Interviewer: The target is the type II secretion system pilot lipoprotein GspS, from Enterobacterales: MGNKLNLLVRTTSLFLVVAMAGCQNPQLTERQKTMSLNEQYNQLASVVAATKYLKYKCSRSDLPADSVIMKTANRVAVQKGWHSLSTEELVKHSDDIYHRLTKDSTQEQIKCNDFNRQLRKFINEL

The starting binder is an antibody Fv: VH: EVQLQQSGPELVQPGASVKISCKTSGYSVNIRRRHWVKQSHGKSLEWIGGIITRTGEASYKQSFKDKATLTVDKSSSTAYMELNSLTSEDSAVYYCATRLWDYWGQGTLVTVSA VL: DILLTQSPAILSVSPGERVSFSCRASQSVSMNLHWFQQRINGSPRLLIEYASNSMSGIPSRFSGSGSGTDFTLTINSVESEDIADYYCQQTFNPPLTFGSGTKLEIK

Computed backbone of the complex, before any changes:
């Protein structure tokens, strides 16, 4: 029966939250500093995965090497006060999310449009 | 919000050089790339090249490699384009723009007259 | 270099009419095609990125469509403030290129 719409909304909402929270606020809130480690990994890994999706599935050939994307994500994390993240674990999370995005049945153009809008601030950091 | 302020118009003689500035304000120093565009009177826009602010690495359209030199001053958030050996064909409005094309300078008119 | 051919060179329409701008690429640019507006004495303004993604603050009467080689910018109901030149741009392969432009006039 028709549950496919709910999956799309959840996936999109995850990326929207991380993209909007980007580098706009120079002062970190206490809430940002106290986010659980799992929440930190999920947010950052989602940004990395969506950026790679833009690169490989949306013809964004202007985007840099995956290592530069990851290095930028780590830099943004430090700016948010997130100092405990393992790069190896972030890579694993981002790869898992990326594979789920490629298997998601939402039309590719819809995903590309959404990620192009949501990731503008992160892409400016690349 | 973000503003790109370009230097004022230039009236120059053939053979001279001109250096146009593009200063960013209201934005963090993490703007990563600046584009430069030429628009001759009554004609379309032509991409000249771009420069990565952090590294100073520039790339050029082949036809502009010997005409234009792009540089940046990271401490003042200012990008520069120098045009050398000017001819009447270089008379145009020159724009700078941000990496994602959503912010443009006001343009700099260069007039080369004998 | 990827050539972008815009047609027609001039569109002359009455207020309230629907108008479409054509941009054809000499080879596929996928969805990496963008639309700009330039009013007289103004700088270019990004309207639509990636074929159909409207920028924040752009009136809903503007829309974009297409992929590959054939792209269209549409204004559903033209207003007097829409008098401008309109350009397409590709960012698929360097050098980045712009179309020749279409001038919109209001009768």
């Amino acid at each position: 029966m028709g549950n496919k719409l709910n999956l799309l909304v959840r996936t999109t909402s995850l990326f929207l939250v991380v993209a909007m929270a980007g580098c706009q606020n120079p002062q970190l809130t206490e809430r940002q500093k106290t986010m659980s480690l799992n929440e930190q990994y999920n947010q950052l890994a989602s940004v990395v995965a969506a950026t790679k999706y833009l690169k490989y599935k949306c013809s964004r050939s202007d985007l840099p090497a995956d290592s530069v994307i990851m290095k930028t994500a780590n830099r943004v994390a430090v700016q948010k006060g997130w100092h405990s993240l393992s790069t190896e674990e972030l890579v694993k999370h981002s790869d898992d999310i990326y594979h789920r995005l490629t298997k998601d049945s939402t039309q590719e153009q819809i995903k590309c449009n959404d990620f192009n809008r949501q990731l503008r601030k992160f892409i400016n950091e690349l | 919000e973000v503003q790109l302020q370009q230097s004022g118009p230039e009236l120059v003689q053939p053979g001279a050089s001109v250096k146009i500035s593009c200063k960013t304000s209201g934005y963090s120093v993490n703007i990563r790339r600046r584009h430069w565009v030429k628009q001759s009177h009554g004609k379309s826009l032509e991409w000249i090249g771009g420069i990565i602010t952090r590294t100073g690495e520039a790339s050029y359209k082949q036809s502009f490699k010997d005409k234009a030199t792009l540089t940046v001053d990271k401490s003042s958030s200012t990008a520069y384009m120098e045009l050398n050996s000017l001819t009447s064909e270089d008379s145009a409005v020159y724009y700078c723009a941000t990496r994602l094309w959503d912010y443009w300078g006001q343009g700099t008119l260069v007039t080369v007259s004998a | 270099d990827i050539l972008l051919t815009q047609s027609p060179a001039i569109l002359s329409v009455s207020p309230g009419e629907r108008v479409s701008f054509s941009c054809r690429a000499s080879q596929s640019v996928s969805m990496n095609l963008h639309w700009f507006q330039q009013r007289i004495n103004g700088s270019p303004r990004l309207l639509i990125e990636y074929a159909s993604n409207s920028m924040s603050g752009i009136p809903s009467r503007f829309s974009g469509s297409g992929s590959g080689t054939d792209f269209t910018l549409t204004i559903n109901s033209v207003e007097s403030e829409d008098i401008a030149d309109y350009y397409c741009q590709q960012t698929f392969n360097p050098p980045l290129t712009f179309g020749s432009g279409t001038k919109l006039e209001i009768k």

Where do they meet?

Designer: On target helices bearing Arg75 and residues from Gln109 to Glu125, and on loops including Cys58 to Asp62, Pro64 and Leu126. Every structure and binding effect here is a computational prediction, not a measurement. Numbering is sequential along each chain. Binder residues are marked VH or VL, and the rest are the target's. Each candidate is compared with the parent sequence, the best so far.

Interviewer: VL Asn53, in CDR-L2, rests against Asn113 and hydrogen-bonds to its backbone and to Arg117. Does VL Asn53Asp weaken predicted binding?

Designer: Yes, severely, and no reliable pose emerges. Arg117 might seem to welcome an acid, but aspartate loses the amide's hydrogen-bond donor and may be costly to bury against Asn113.

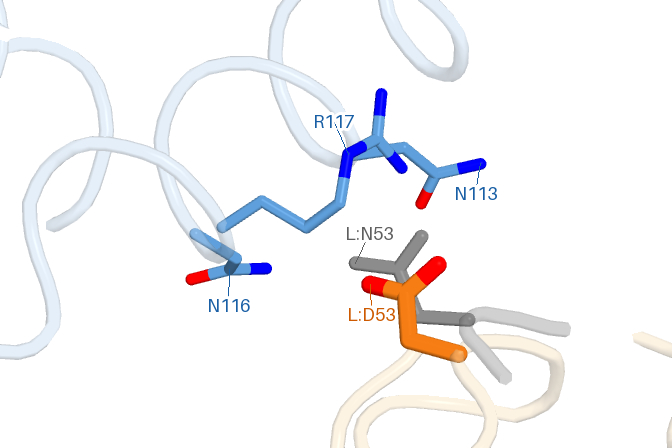
VL Asn53Asp with Asn113, Asn116 and Arg117; close-ups show the old side chain in gray, the new in orange and target residues in blue. Only one of the repeated predictions is pictured each time, with dashes for its possible hydrogen bonds; the text counts only contacts that most of the models share.

Interviewer: VH Leu100, in CDR-H3, touches Arg120 and Asn124. VL Tyr50, in CDR-L2, lies against Arg60 and Asn116, hydrogen-bonding to the arginine. Which is predicted to bind more tightly, the parent sequence or a candidate with both VH Leu100Gly and VL Tyr50Glu?

Designer: The parent sequence, by far. The candidate cannot be placed with confidence. Both changes remove packing surface, which may explain it, but neither can be blamed individually.

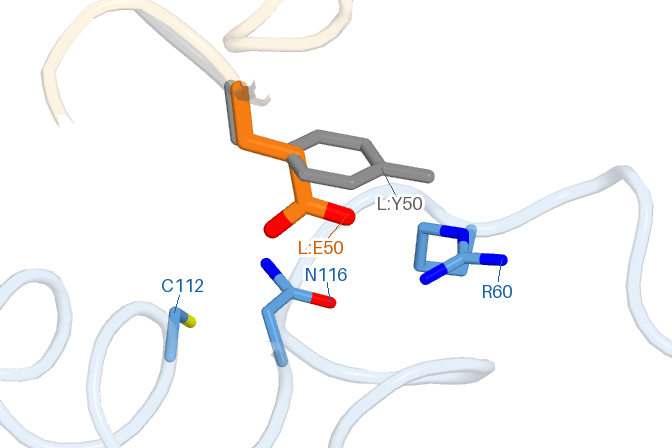
VL Tyr50Glu, laid onto the earlier design's pose, with Arg60, Cys112 and Asn116.

Interviewer: VL Ser52, in CDR-L2, hydrogen-bonds to Asn113. Would VL Ser52Glu help or hurt?

Designer: Neither, really, in the prediction. Glutamate keeps that bond. VL Glu49 gains packing on Arg120, while VL Asn53 loses its packing on Asn113. The added charge apparently finds no partner.

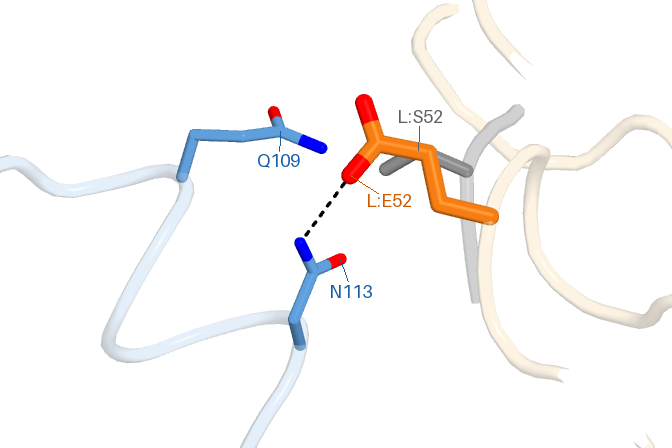
VL Ser52Glu with Gln109 and Asn113.

Interviewer: VH Asn30, in CDR-H1, hydrogen-bonds to Glu125. Is VH Asn30Thr a gain or a loss?

Designer: Seemingly a wash for modelled binding. Threonine makes no lasting contact, VH Arg32 loses its hold on Leu126 and the Glu125 backbone, and VL Ser52 releases Asn113. Those contacts seem to contribute little.

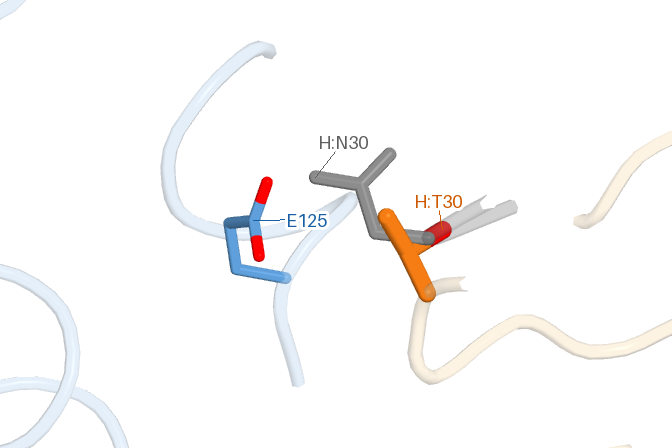
VH Asn30Thr with Glu125.

Interviewer: VL Glu49, a framework residue, forms a salt bridge with Arg120. Does VL Glu49Trp weaken predicted binding?

Designer: Yes, greatly, leaving no trustworthy pose. Tryptophan removes the countercharge to Arg120 and adds a bulky ring, and either could be responsible.

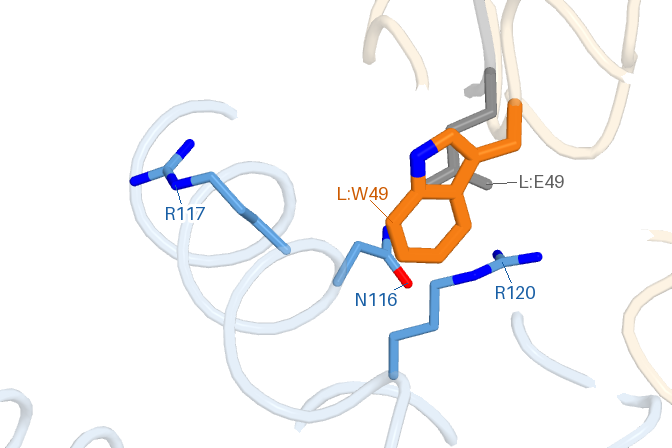
VL Glu49Trp with Asn116, Arg117 and Arg120.

Interviewer: Return to VL Asn53, bonded to Asn113 and Arg117. Which binds more tightly in the model, VL Asn53Gln or the parent sequence?

Designer: The parent sequence, plainly, and the candidate's placement is uncertain. Glutamine keeps the amide but extends it by a carbon, perhaps putting a polar group where it fits poorly.

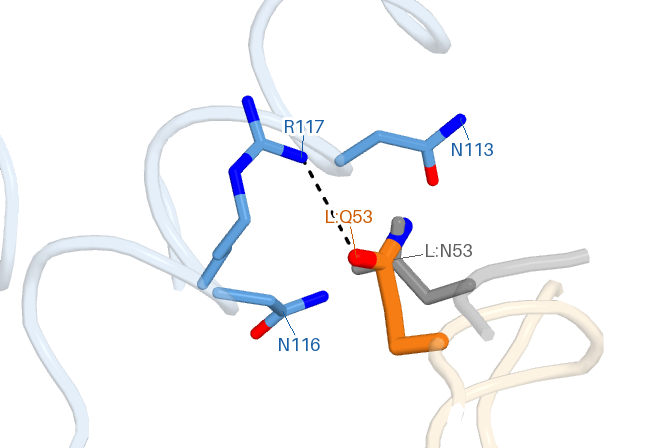
VL Asn53Gln with Asn113, Asn116 and Arg117.

Interviewer: Would VH Asn30Gly, removing the side chain that bonds to Glu125, help or hurt?

Designer: Neither, by the prediction. Glycine only grazes Asn124 and Glu125, and VL Ser52 again loses its bond to Asn113. As with threonine, the asparagine's hydrogen bond looks dispensable.

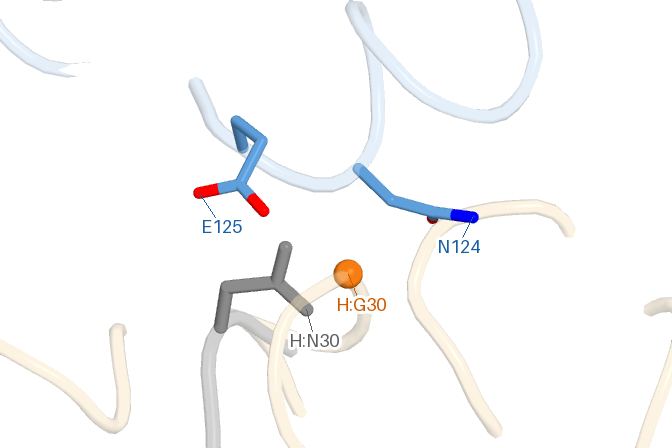
VH Asn30Gly, with the old binder laid onto the new pose, beside Asn124 and Glu125.

Interviewer: VH Tyr27, in CDR-H1, has no stable contact with the target. Is VH Tyr27Arg a gain or a loss?

Designer: Seemingly neither, as computed. Arginine does not engage the target either, so the position probably lies outside the working interface.

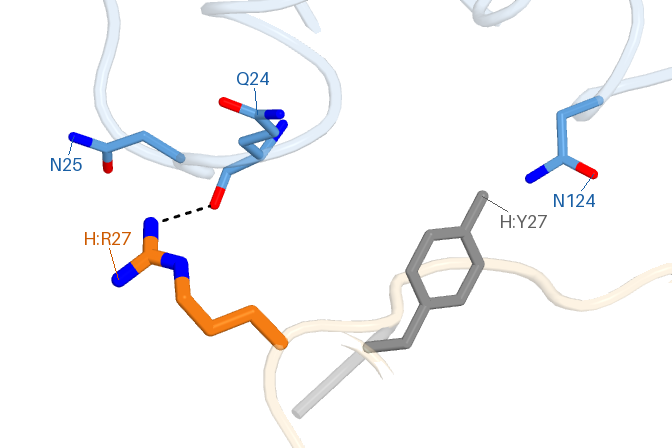
VH Tyr27Arg with Gln24, Asn25 and Asn124.

Interviewer: VL Ser30, in CDR-L1, hydrogen-bonds to Ser59. Does VL Ser30Phe weaken predicted binding?

Designer: No, it strengthens it, and the change joins the parent sequence. The ring lies against Ser59, and VL Phe92 gains packing on Ser61, although VL Met31 leaves Cys112 and VL Ser52 loses its bond to Asn113. Covering this loop seems worth more than a small polar contact that water could replace.

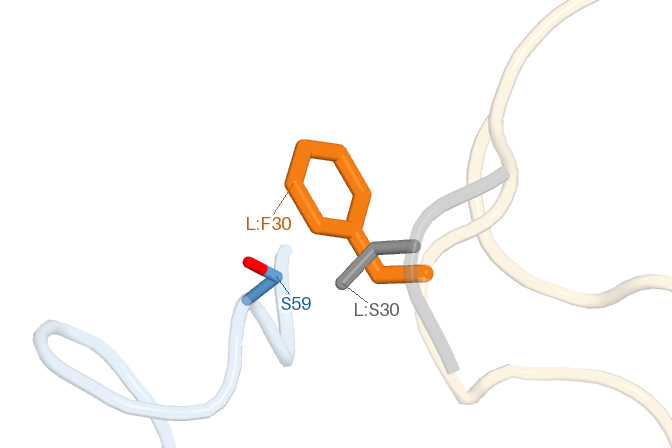
VL Ser30Phe with Ser59.

Interviewer: VH Arg99, in CDR-H3, now hydrogen-bonds to the Ile123 backbone, and VL Asn53 still bonds to Asn113 and Arg117. Which is predicted to bind more tightly, the parent sequence or a candidate with VH Arg99His and VL Asn53Leu?

Designer: The candidate, so both changes carry forward. Histidine settles against Asn124, and leucine against Asn113. VH Leu100 gains a backbone hydrogen bond to Arg120, while VH Arg32 loses its salt bridge with Glu125. Less positive charge may suit this arginine-rich site, and leucine may pack where aspartate and glutamine would bury polar groups. The credit cannot be divided, but the hydrogen bonds of VL Asn53 appear replaceable.

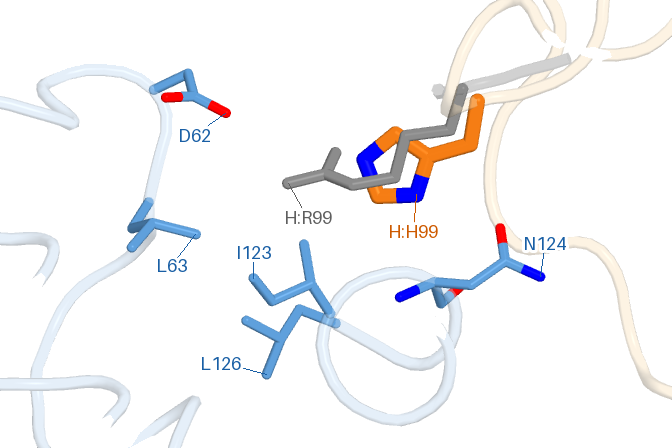
VH Arg99His with Asp62, Leu63, Ile123, Asn124 and Leu126.

Interviewer: VH Arg32, in CDR-H1, touches Glu125 and Leu126, bonds to the Glu125 backbone and sits near Arg75. Would VH Arg32Tyr help or hurt?

Designer: Help, the prediction says, and it is kept. Tyrosine fits against Pro64, Asn124 and Leu126, and its backbone hydrogen-bonds to that of Asn124. VH Arg54 gains bonds to the Glu125 and Leu126 backbones, and VH His99 to Asp62, while VH Leu100 loses its Arg120 hydrogen bond and Asn124 contact. A neutral ring probably suits the proline and leucine while relieving repulsion from Arg75.

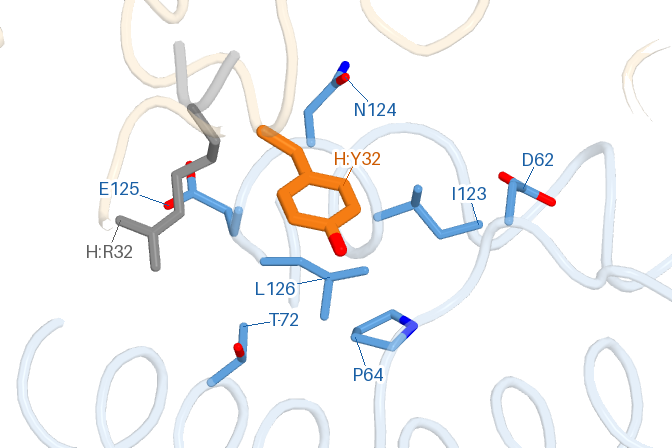
VH Arg32Tyr with Asp62, Pro64, Thr72 and Ile123 through Leu126.

Interviewer: VH Ser28, in CDR-H1, makes no persistent contact. Is VH Ser28Thr a gain or a loss?

Designer: Seemingly a wash in the model. Threonine just brushes Glu125, and VH Asn30 loses its bond there. An extra methyl at the rim probably buries too little to matter.

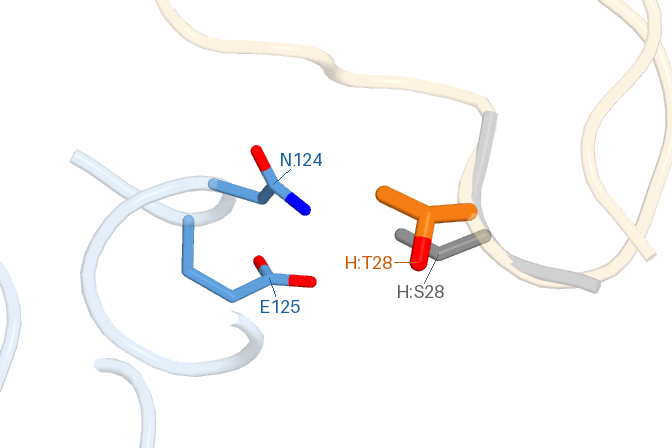
VH Ser28Thr with Asn124 and Glu125.

Interviewer: VL Asn32, in CDR-L1, hydrogen-bonds to the Ser59 backbone. Does VL Asn32Phe weaken predicted binding?

Designer: Yes, sharply, and no dependable pose remains. Phenylalanine cannot make that bond and may crowd the loop. A ring suits VL position 30, but this spot seems to need something smaller and polar.

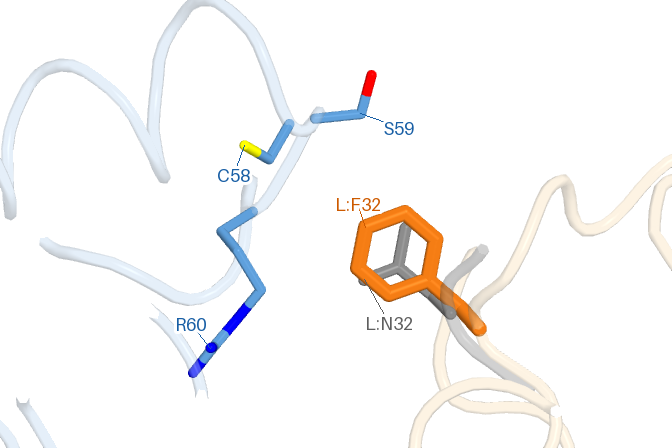
VL Asn32Phe with Cys58, Ser59 and Arg60.

Interviewer: VH Leu100 now rests on Arg120 and Ile123. Which binds more tightly in the model, VH Leu100Glu or the parent sequence?

Designer: Neither; they look equivalent, so leucine stays. Glutamate forms a salt bridge with Arg60 and still lies against Arg120, while VH Tyr32 picks up Ile123. The new ion pair may only repay the cost of taking a charge out of water.

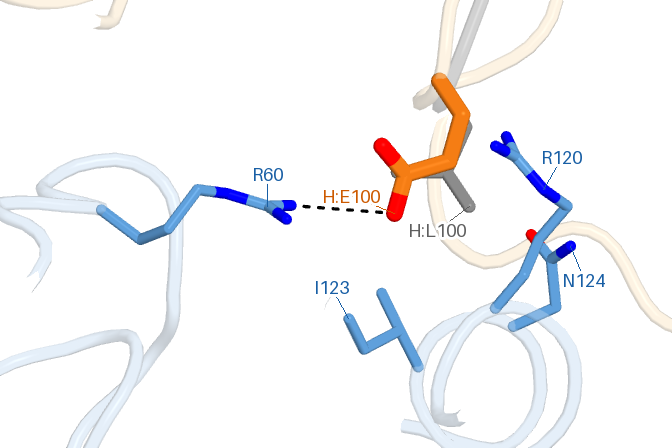
VH Leu100Glu with Arg60, Arg120, Ile123 and Asn124.

Interviewer: VH Ile31, in CDR-H1, scarcely reaches Asn124. Would VH Ile31Phe help or hurt?

Designer: Help, as computed, and it enters the parent sequence. Phenylalanine presses against Asn124, and their backbones hydrogen-bond. VH Val29 also meets Asn124, and VH Asn30 trades its Glu125 bond for one to the Leu126 backbone. The larger side chain may seat CDR-H1 more snugly against the target's C-terminal end.

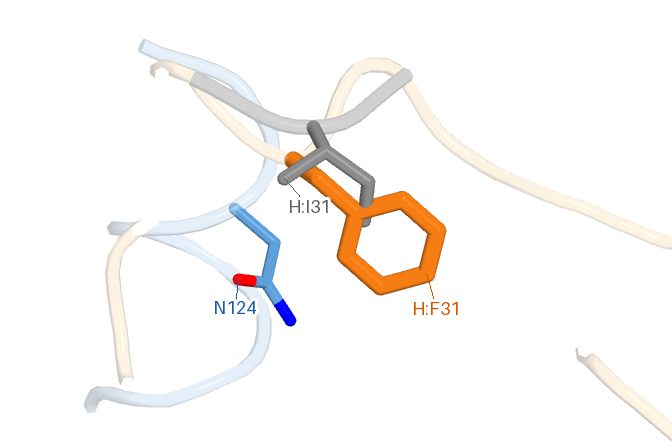
VH Ile31Phe with Asn124.

Interviewer: VL Tyr50 hydrogen-bonds to Arg60 and lies against it and Asn116. Is VL Tyr50Trp a gain or a loss?

Designer: Seemingly neither for predicted binding, so tyrosine stays. Tryptophan keeps the packing without the hydrogen bond, suggesting that the aromatic face matters more than the hydroxyl.

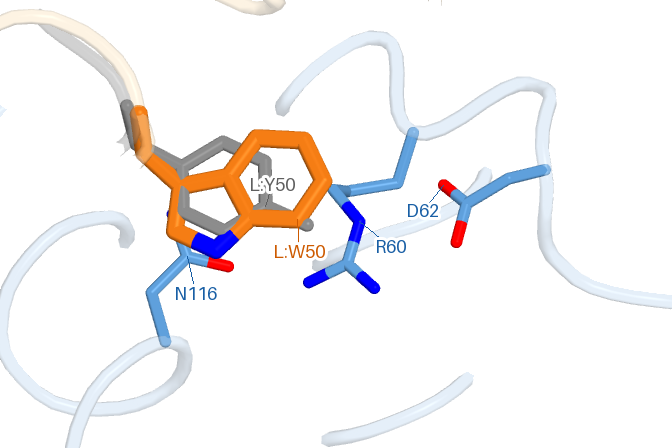
VL Tyr50Trp with Arg60, Asp62 and Asn116.

Interviewer: VL Ser52 now makes only glancing contact with Asn113. Does VL Ser52Asn weaken predicted binding?

Designer: No, it looks unaffected, and serine stays. Asparagine makes equally faint contact. Together with the glutamate result, that suggests a tolerant edge position.

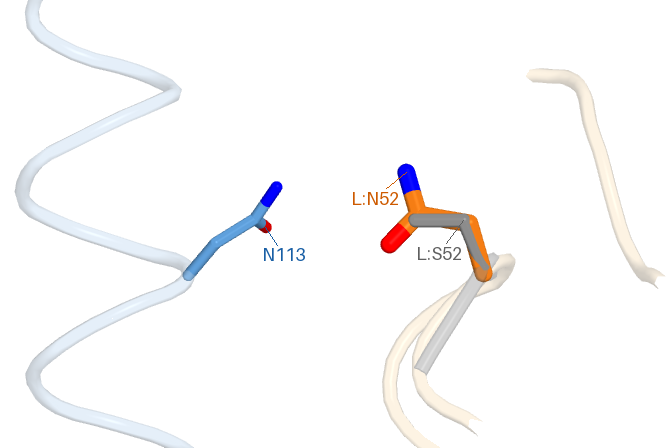
VL Ser52Asn with Asn113.

Interviewer: Which design is best overall?

Designer: The one carrying VH Ile31Phe, Arg32Tyr and Arg99His with VL Ser30Phe and Asn53Leu. It is predicted to bind far better than the start, with a confidently modelled interface: VH: EVQLQQSGPELVQPGASVKISCKTSGYSVNFYRRHWVKQSHGKSLEWIGGIITRTGEASYKQSFKDKATLTVDKSSSTAYMELNSLTSEDSAVYYCATHLWDYWGQGTLVTVSA VL: DILLTQSPAILSVSPGERVSFSCRASQSVFMNLHWFQQRINGSPRLLIEYASLSMSGIPSRFSGSGSGTDFTLTINSVESEDIADYYCQQTFNPPLTFGSGTKLEIK

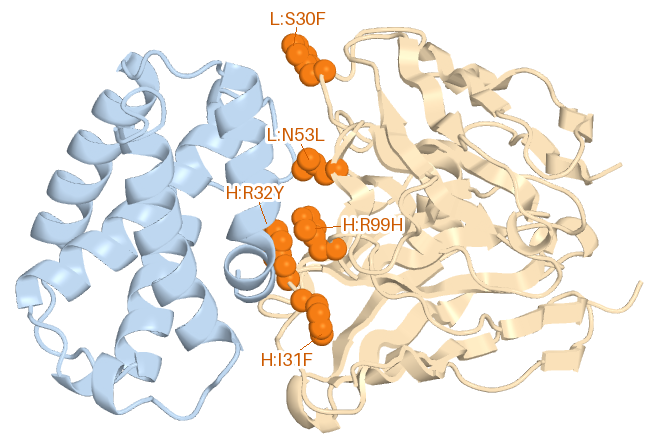
The whole final complex, with the target pale blue, the binder pale orange and side chains that differ from the start as orange spheres.

Interviewer: What does this target want from a binder?

Designer: The predictions favor aromatic packing around a polar core. At the target's C-terminal end, they favor rings at VH positions 31 and 32, covering Asn124, Pro64 and Leu126 while the backbone bonds to Asn124. Another ring, at VL position 30, covers Ser59. VH His99 by Asp62 and VL Leu53 against Asn113 and Asn116 are favored as a pair.

The core to preserve is an acid at VL position 49 facing Arg120, a small amide at VL position 32 for the Ser59 backbone and, probably, an aromatic at VL position 50 against Arg60. VH Asp102 also pairs with Arg120, and VH Arg54 with Glu125, though neither is tested. VH position 100 accepts leucine or glutamate, and the changes tried at VH positions 27, 28 and 30 and VL position 52 make little predicted difference.

The predictions argue against bulky rings at VL positions 32 and 49, aspartate or glutamine at VL position 53, and stripping the packing from VH Leu100 and VL Tyr50 together. Despite the site's many arginines, no added acid improves modelled binding.